# Interface variants of a minibinder against an RNA 2',3'-cyclic phosphodiesterase

The starting design was a 64-residue minibinder that lay with two helices and an extended N-terminal segment against its target, an RNA 2',3'-cyclic phosphodiesterase from Bacillota. Nothing was measured; all structures and effects on binding were computed.

Target sequence: MLIISERIGYMKYFIGIPVPYSYKNKIEMLRAEARFLTTEPHITLVPPPALPDDDSFIEKVVEVCKNTKRFKVRLDNLEQFGDRILYVGVKGPELIVLYDKIYEALNLEKEKRGYTPHLTVVKQRPRRPVDLETIRKKAEKRLSPYPEYTLNSIIVYRQPKEKFMYIPYMEIPFES

Starting design: MSIRIYDEADMLEYNLRRVLEDWAINGVPAEDPPENDDDGYSYTRSMTQEFIDEIERWRRERRQ

Predicted complex (target, then binder):
């Protein structure tokens, strides 16, 4: 029985790709300057609305991970979605394959325009506007060079209660 | 390498510290956050009490 069984009334999850600790810290420092407090830096694989409100998906994800070899992921350049989201681009053909396998195993509809992995630095919020131009200039200096790293696991994040930030719940390793 | 389960109370305490540090620097937000988005929102004073209550509940349940 998992620890979360005592909280059976609220089960919200998402699945993410971890980022090296030192790089997360660089992003967290920029976020503090932008007043952008949220869930820790990550690269989303399966967003919360796509997952069920229970833990039924976990066994299937574990099975996909057991059949996944570790692979390289490269963070690459600072980019923006319009004037809303400042992010670090993410490259890795095996990451696209993993996305496809997870979505197939969970019987989820893939994104219409394809999966574009990205690592959000900051984004605009209606009640807490962010000076994206200022943060972008700082990010250009502080987030370079962009690392390449070996991905050997994914993280299931859990929202402990409505309106809380998501927290790491379970790290699921890849196999050989 | 095996599946790792994170301790929820420890993760909540870490996030509570991040909230308190944000408030110390930036002040307490006057308004409640908007409805849910994917990445979270600003925390209000009342939400921080809920946060603390959840940590205490989780730790009480673990002490068995």
């Amino acid at each position: 029985m998992l620890i979360i069984s005592e909280r059976i009334g609220y089960m919200k999850y998402f699945i993410g790709i971890p980022v090296p600790y030192s790089y997360k810290n660089k992003i967290e420092m920029l976020r503090a300057e932008a007043r952008f407090l949220t869930t820790e830096p990550h690269i989303t694989l399966v967003p919360p609305p796509a997952l069920p409100d229970d833990d039924s998906f976990i066994e299937k994800v574990v099975e996909v991970c057991k059949n996944t070899k570790r692979f390289k992921v490269r963070l690459d350049n600072l980019e923006q979605f319009g004037d809303r989201i400042l992010y670090v681009g993410v490259k890795g053909p095996e990451l696209i394959v993993l996305y496809d396998k997870i979505y197939e195993a969970l019987n989820l509809e893939k994104e219409k325009r394809g999966y574009t992995p990205h690592l959000t630095v900051v984004k605009q919020r209606p009640r807490r506007p962010v000076d994206l131009e200022t943060i972008r200039k700082k990010a250009e200096k502080r987030l370079s060079p962009y690392p390449e790293y070996t991905l050997n696991s994914i993280i299931v994040y859990r929202q402990p209660k409505e309106k809380f930030m998501y927290i790491p719940y379970m790290e699921i390793p890849f196999e050989s | 390498m095996s599946i790792r389960i994170y301790d929820e109370a420890d993760m909540l305490e870490y996030n509570l510290r991040r909230v308190l540090e944000d408030w110390a620097i930036n002040g307490v937000p006057a308004e409640d956050p908007p409805e849910n988005d994917d990445d979270g929102y600003s925390y209000t004073r009342s939400m921080t009490q809920e946060f603390i209550d959840e940590i205490e509940r989780w730790r009480r349940e673990r002490r068995q």

The binder's N-terminal segment paired with a target strand, Arg4 and Tyr6 forming backbone hydrogen bonds to target Glu171 and Tyr169. Its first helix stretched from target Arg158 and Ile167 to target Glu28, Arg35 and Leu37. In the following loop, binder Asp39 formed a salt bridge with target Lys123, while the second helix rested against target Phe164. Each candidate was built on, and compared with, the best design up to that point, here called the working design.

## The connecting loop and the helices

The first candidate combined Gly40Glu with Glu61His and was predicted to impair binding. Binder Gly40, in the loop, had only grazed target Thr38 and Arg125, and binder Glu61, late in the second helix, had scarcely reached target Arg7. The candidate could not be placed reliably on the target. Such faint contacts did not explain the loss, and neither edit was kept.

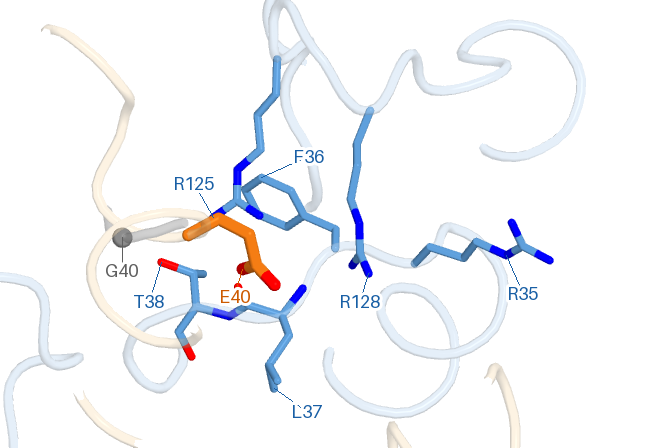
Gly40Glu laid onto the earlier design's pose, with the old residue in gray, the new in orange and target residues, including Thr38 and Arg125, in blue. These views use one predicted model apiece and draw its polar contacts as dashes; the description keeps to bonds found in a majority of the models.

With Arg18Leu, in the first helix, the modelled interaction became much weaker. The arginine had formed a salt bridge with target Glu28, hydrogen-bonded to the backbone of target Thr38 and leaned on target Leu37, despite the nearby positive charge of target Arg31. Leucine can make neither polar interaction, and no dependable pose emerged. The starting design apparently relied on this anchor, so the arginine stayed.

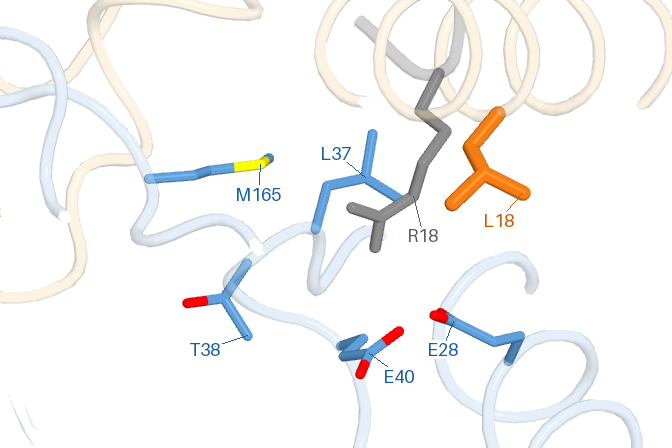
Arg18Leu beside target Glu28, Leu37 and Thr38.

Asp22His, one helical turn further on, was predicted to improve binding greatly. Where aspartate had touched only target Leu37, histidine also lay against target Ala32 and Arg35, probably because its ring offered a broader surface with less need for water. Nearby, binder Asn26 moved its hydrogen bond from target Arg35 to the backbone of target Ala32, and binder Tyr14 gained one to target Glu40, although binder Glu54 lost its salt bridge to target Arg7. This candidate became the working design.

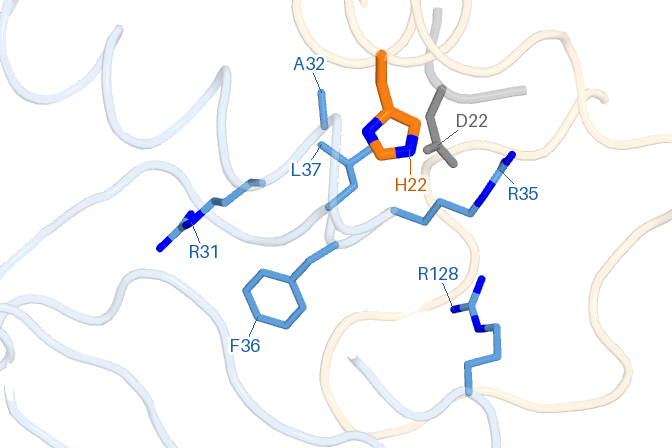
Asp22His with target Ala32, Arg35 and Leu37.

Together, Arg18Lys and His22Glu were expected to hurt badly. No reliable pose was obtained, and both were dropped. Lysine kept the charge suited to target Glu28 but lacked arginine's branched array of hydrogen-bond donors. Glutamate replaced the ring beside target Ala32 and Leu37 with an acid again. Either change could have been responsible.

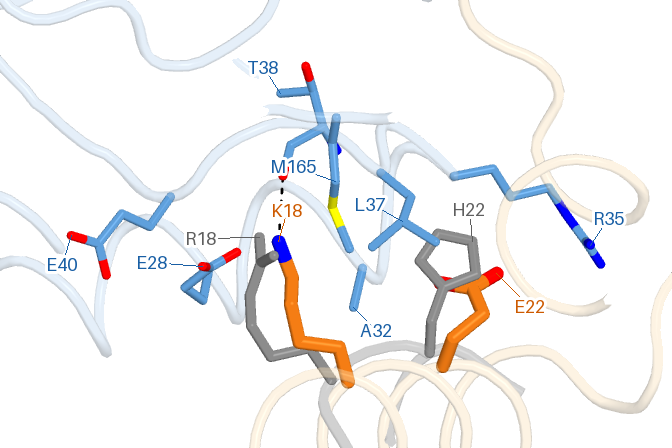
Arg18Lys and His22Glu near target Glu28, Ala32, Arg35 and Leu37.

## The N-terminal segment and the surface around target Phe164

Pairing Tyr6Arg with Tyr43Phe made the modelled interaction far weaker. Binder Tyr6 had lain along the target strand from Pro168 to Glu171 and hydrogen-bonded to target Glu171, while binder Tyr43, in the loop, had touched target Leu37. A flexible, charged arginine may have covered the strand poorly, but the candidate's placement was uncertain and the edits were not separated. Both tyrosines were retained.

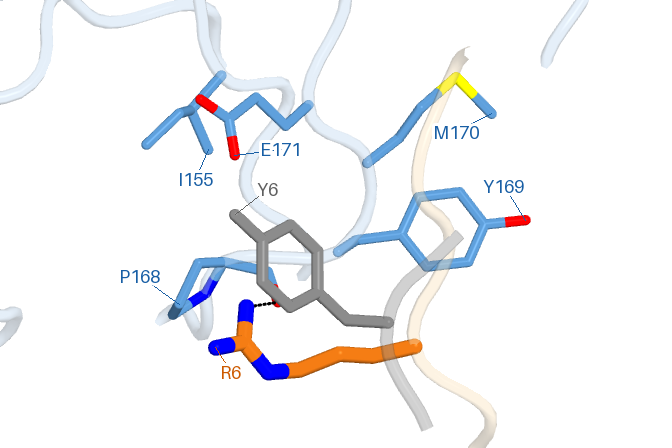
Tyr6Arg against target Ile155 and Pro168 to Glu171.

Met1Ala with Gly40Glu left predicted binding about the same. At the binder's N-terminus, alanine still touched target Pro173 but no longer reached target Ser176. Binder position 40 had no lasting target contact as glycine or glutamate. Glutamate there was thus tolerable in this setting, which suggested that the first candidate's loss involved Glu61His or the different background. Neither edit was adopted.

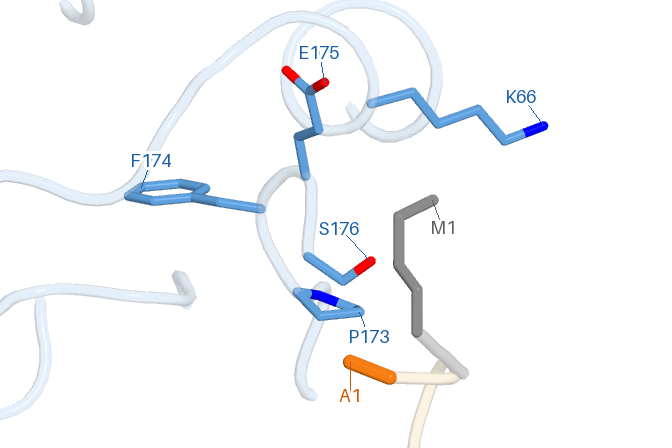
Met1Ala near target Pro173 and Ser176.

Phe51Leu and Trp58Leu, both in the second helix, were expected to help a great deal. Binder Leu51 kept the contact with target Phe164 but gave up target Met165, and position 58 had no stable target contact in either the working design or the candidate. Binder Leu12 gained target Ile167, while binder Tyr14 lost its hydrogen bond to target Glu40. These shifts did not account for so large a gain; leucine, smaller and favorable to helices, may have let the binder itself pack better. Both edits were carried forward.

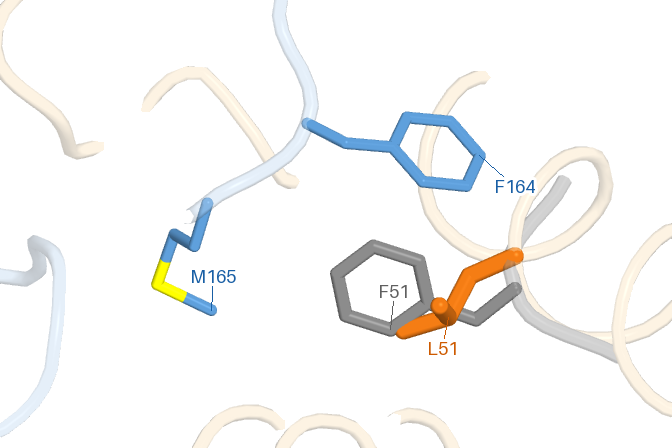
Phe51Leu beside target Phe164 and Met165.

The candidate bearing Tyr6Ser and Glu8Tyr was predicted to impair binding. Serine preserved the backbone pairing with target Tyr169 and hydrogen-bonded to the backbone of target Pro168, but lost touch with target Met170 and Glu171. At the start of the binder's first helix, Tyr8 traded a salt bridge with target Arg158 for packing against that residue and target Pro160. Reduced strand coverage and the missing charge pair were both plausible causes, and the candidate was set aside.

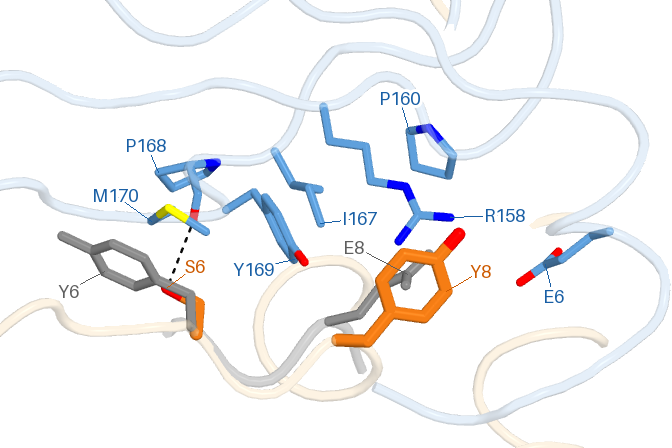
Tyr6Ser and Glu8Tyr with target Arg158, Pro160, Pro168 and Tyr169.

With Tyr6Val and Arg18Tyr, the modelled interaction weakened sharply. Valine, like serine, held the backbone pairing without reaching target Met170 or Glu171. Binder Tyr18 hydrogen-bonded to target Glu28 and touched target Leu37, but the salt bridge and the bond to the backbone of target Thr38 were gone. The result fitted a preference for a ring at binder position 6 without isolating it. The working design was unchanged.

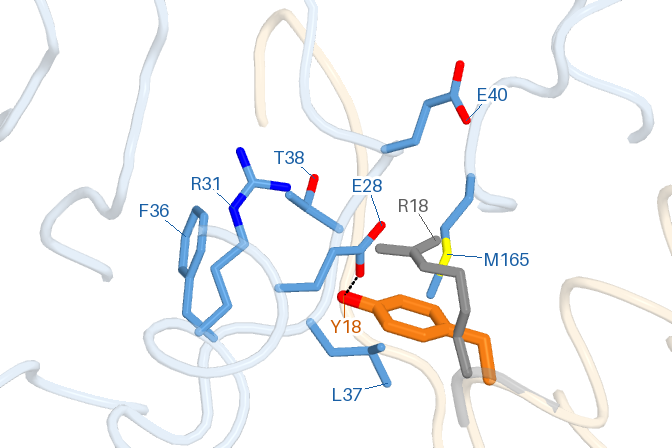
Arg18Tyr among target Glu28, Arg31, Leu37 and Thr38.

## The first helix and the loop beside it

Ile25Leu and Glu35Asn had little effect on predicted binding. Near the end of the first helix, leucine settled against target Ala32 and Glu33, where isoleucine had only brushed the former. In the loop, asparagine made fuller contact with target Arg127. These additions may have been too peripheral to matter, and neither was retained.

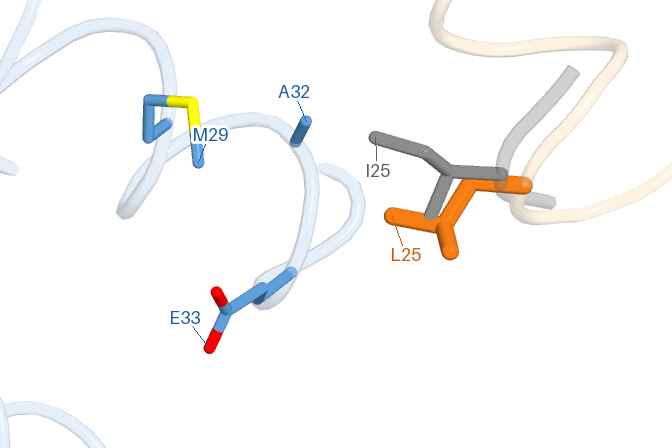
Ile25Leu next to target Met29, Ala32 and Glu33.

Leu12Ile combined with Tyr43Leu was expected to hurt. In the first helix, isoleucine kept target Pro160 and Ile167 but lost target Phe164, as did binder Glu54. In the loop, leucine still touched target Met165 but could not hydrogen-bond to its backbone and no longer reached target Leu37. Although polar contacts appeared elsewhere, a looser fit around this target loop probably outweighed them. The edits were discarded.

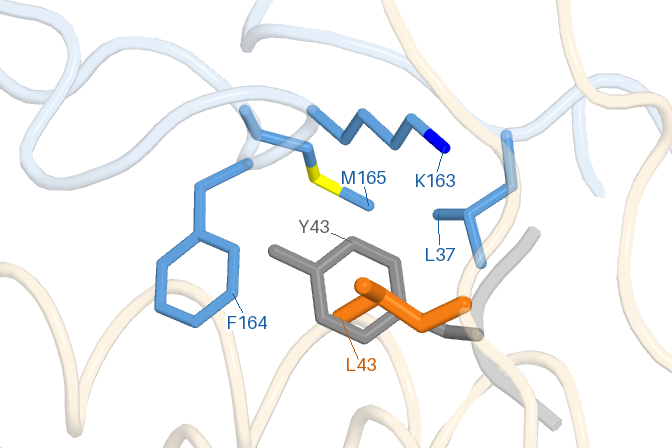
Tyr43Leu near target Leu37, Phe164 and Met165.

The modelled interaction grew stronger with Glu21Leu and Ser42Thr. Neither original residue had engaged the target consistently. Binder Leu21 now met target Met29, and binder Ile25 closed onto target Ala32, while binder Thr42, in the loop, merely skimmed target Arg128. A wider nonpolar face on the first helix was a reasonable explanation, though binder Val19 lost target Leu37 and the edits were not tried singly. Both entered the working design.

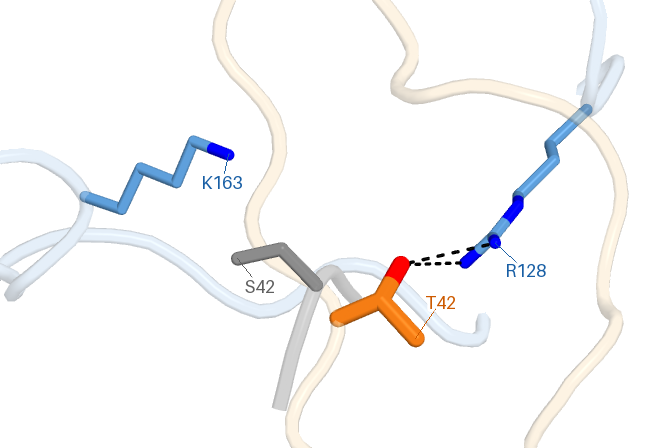
Ser42Thr with target Arg128 and Lys163.

## Charged and aromatic contacts

Glu35Asp and Asp39Glu, exchanging acids in the loop, were predicted to be neutral for binding. Binder Asp35 formed a salt bridge with target Arg127, and binder Glu39 preserved both the bridge to target Lys123 and the backbone hydrogen bond to target Thr38. Water competes for surface charges, which may be why the added pair brought no evident benefit. The working design stood.

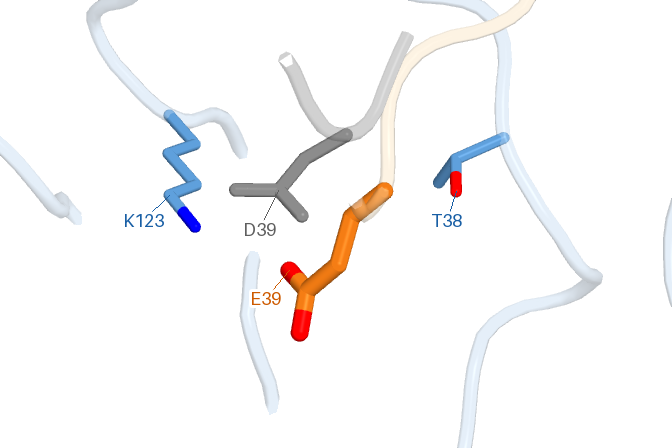
Asp39Glu beside target Thr38 and Lys123.

Arg18Leu with Asp38Glu left the modelled interaction about as strong as before. Leucine retained only packing against target Glu28, while binder Glu38, in the loop, formed a salt bridge with target Arg84 and touched target Lys123. This contrasted with the heavy cost of Arg18Leu in the starting design. The loop edit may have compensated, or the edits adopted since may have made the arginine dispensable. The pair was not taken up.

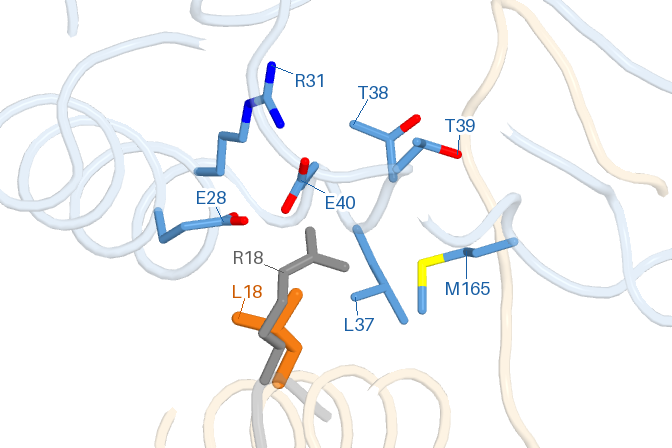
Arg18Leu with target Glu28, Arg31, Thr38 and Glu40.

When Arg18Leu was paired instead with Glu35Asp, predicted binding again hardly moved. Leucine lay against target Glu28 and Leu37, and aspartate formed a salt bridge with target Arg127. Because Glu35Asp had shown no benefit in its earlier pairing, the improved background seemed the likelier reason that leucine was tolerated. The working design kept Arg18 and Glu35.

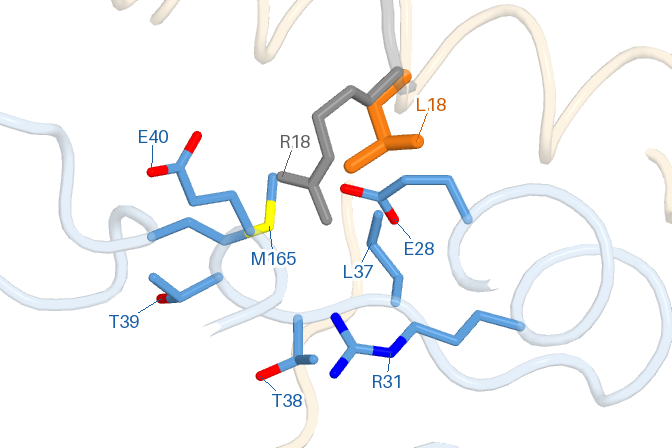
Arg18Leu alongside target Glu28, Leu37 and Thr38.

Tyr6Phe and Tyr43Met were expected neither to help nor to hurt appreciably. Phenylalanine covered the same stretch of strand and added target Ile155, while losing the hydrogen bond to target Glu171, which suggested that the ring mattered more than the hydroxyl. Methionine kept target Leu37 but gave up both packing and hydrogen bonding with target Met165, so those contacts appeared nonessential here. Neither edit was kept.

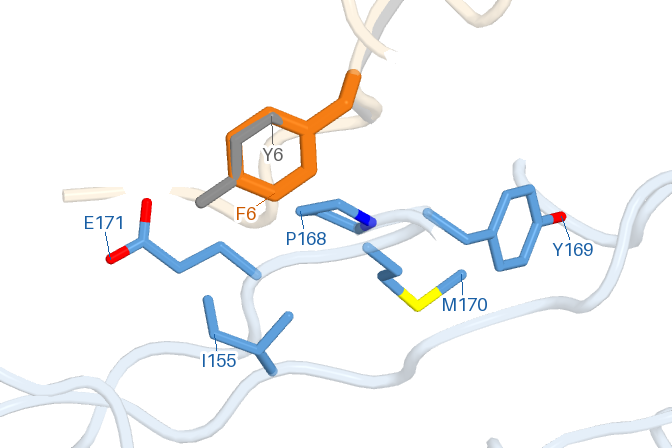
Tyr6Phe against target Ile155, Pro168, Tyr169, Met170 and Glu171.

## The interface as a whole

The best design carried Glu21Leu, Asp22His, Ser42Thr, Phe51Leu and Trp58Leu. It was predicted to bind far better than the starting design, and its interface was modelled with confidence.

Final design: MSIRIYDEADMLEYNLRRVLLHWAINGVPAEDPPENDDDGYTYTRSMTQELIDEIERLRRERRQ

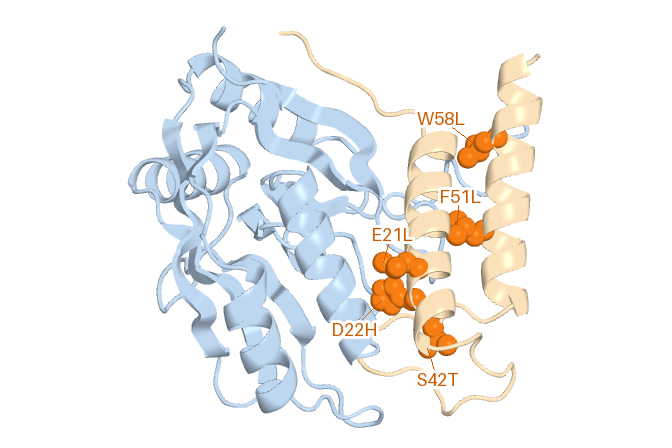
The whole final complex, with the target in pale blue, the binder in pale orange and side chains that differ from the start as orange spheres.

Along the target strand from Pro168 to Glu171, the predictions favored backbone pairing through binder positions 4 and 6, with tyrosine or phenylalanine at 6. Nearby, they were consistent with an acid at binder position 8 facing target Arg158 and leucine at 12 reaching target Phe164. The clearest single preference was histidine over aspartate at binder position 22, against target Ala32 and Leu37. Leucine at binder position 21, facing target Met29, was favored together with threonine at 42, as were leucines jointly replacing the aromatics at 51 and 58.

Binder Arg18 was a useful anchor to target Glu28 and Thr38, though leucine was tolerated in later designs. Either acid served at binder position 39 opposite target Lys123, and extra loop salt bridges brought no evident gain. The predictions argued against an acid at binder position 22 and, on the evidence of paired edits only, against arginine, serine or valine at 6, tyrosine at 8, lysine or tyrosine at 18, and isoleucine at 12 combined with leucine at 43.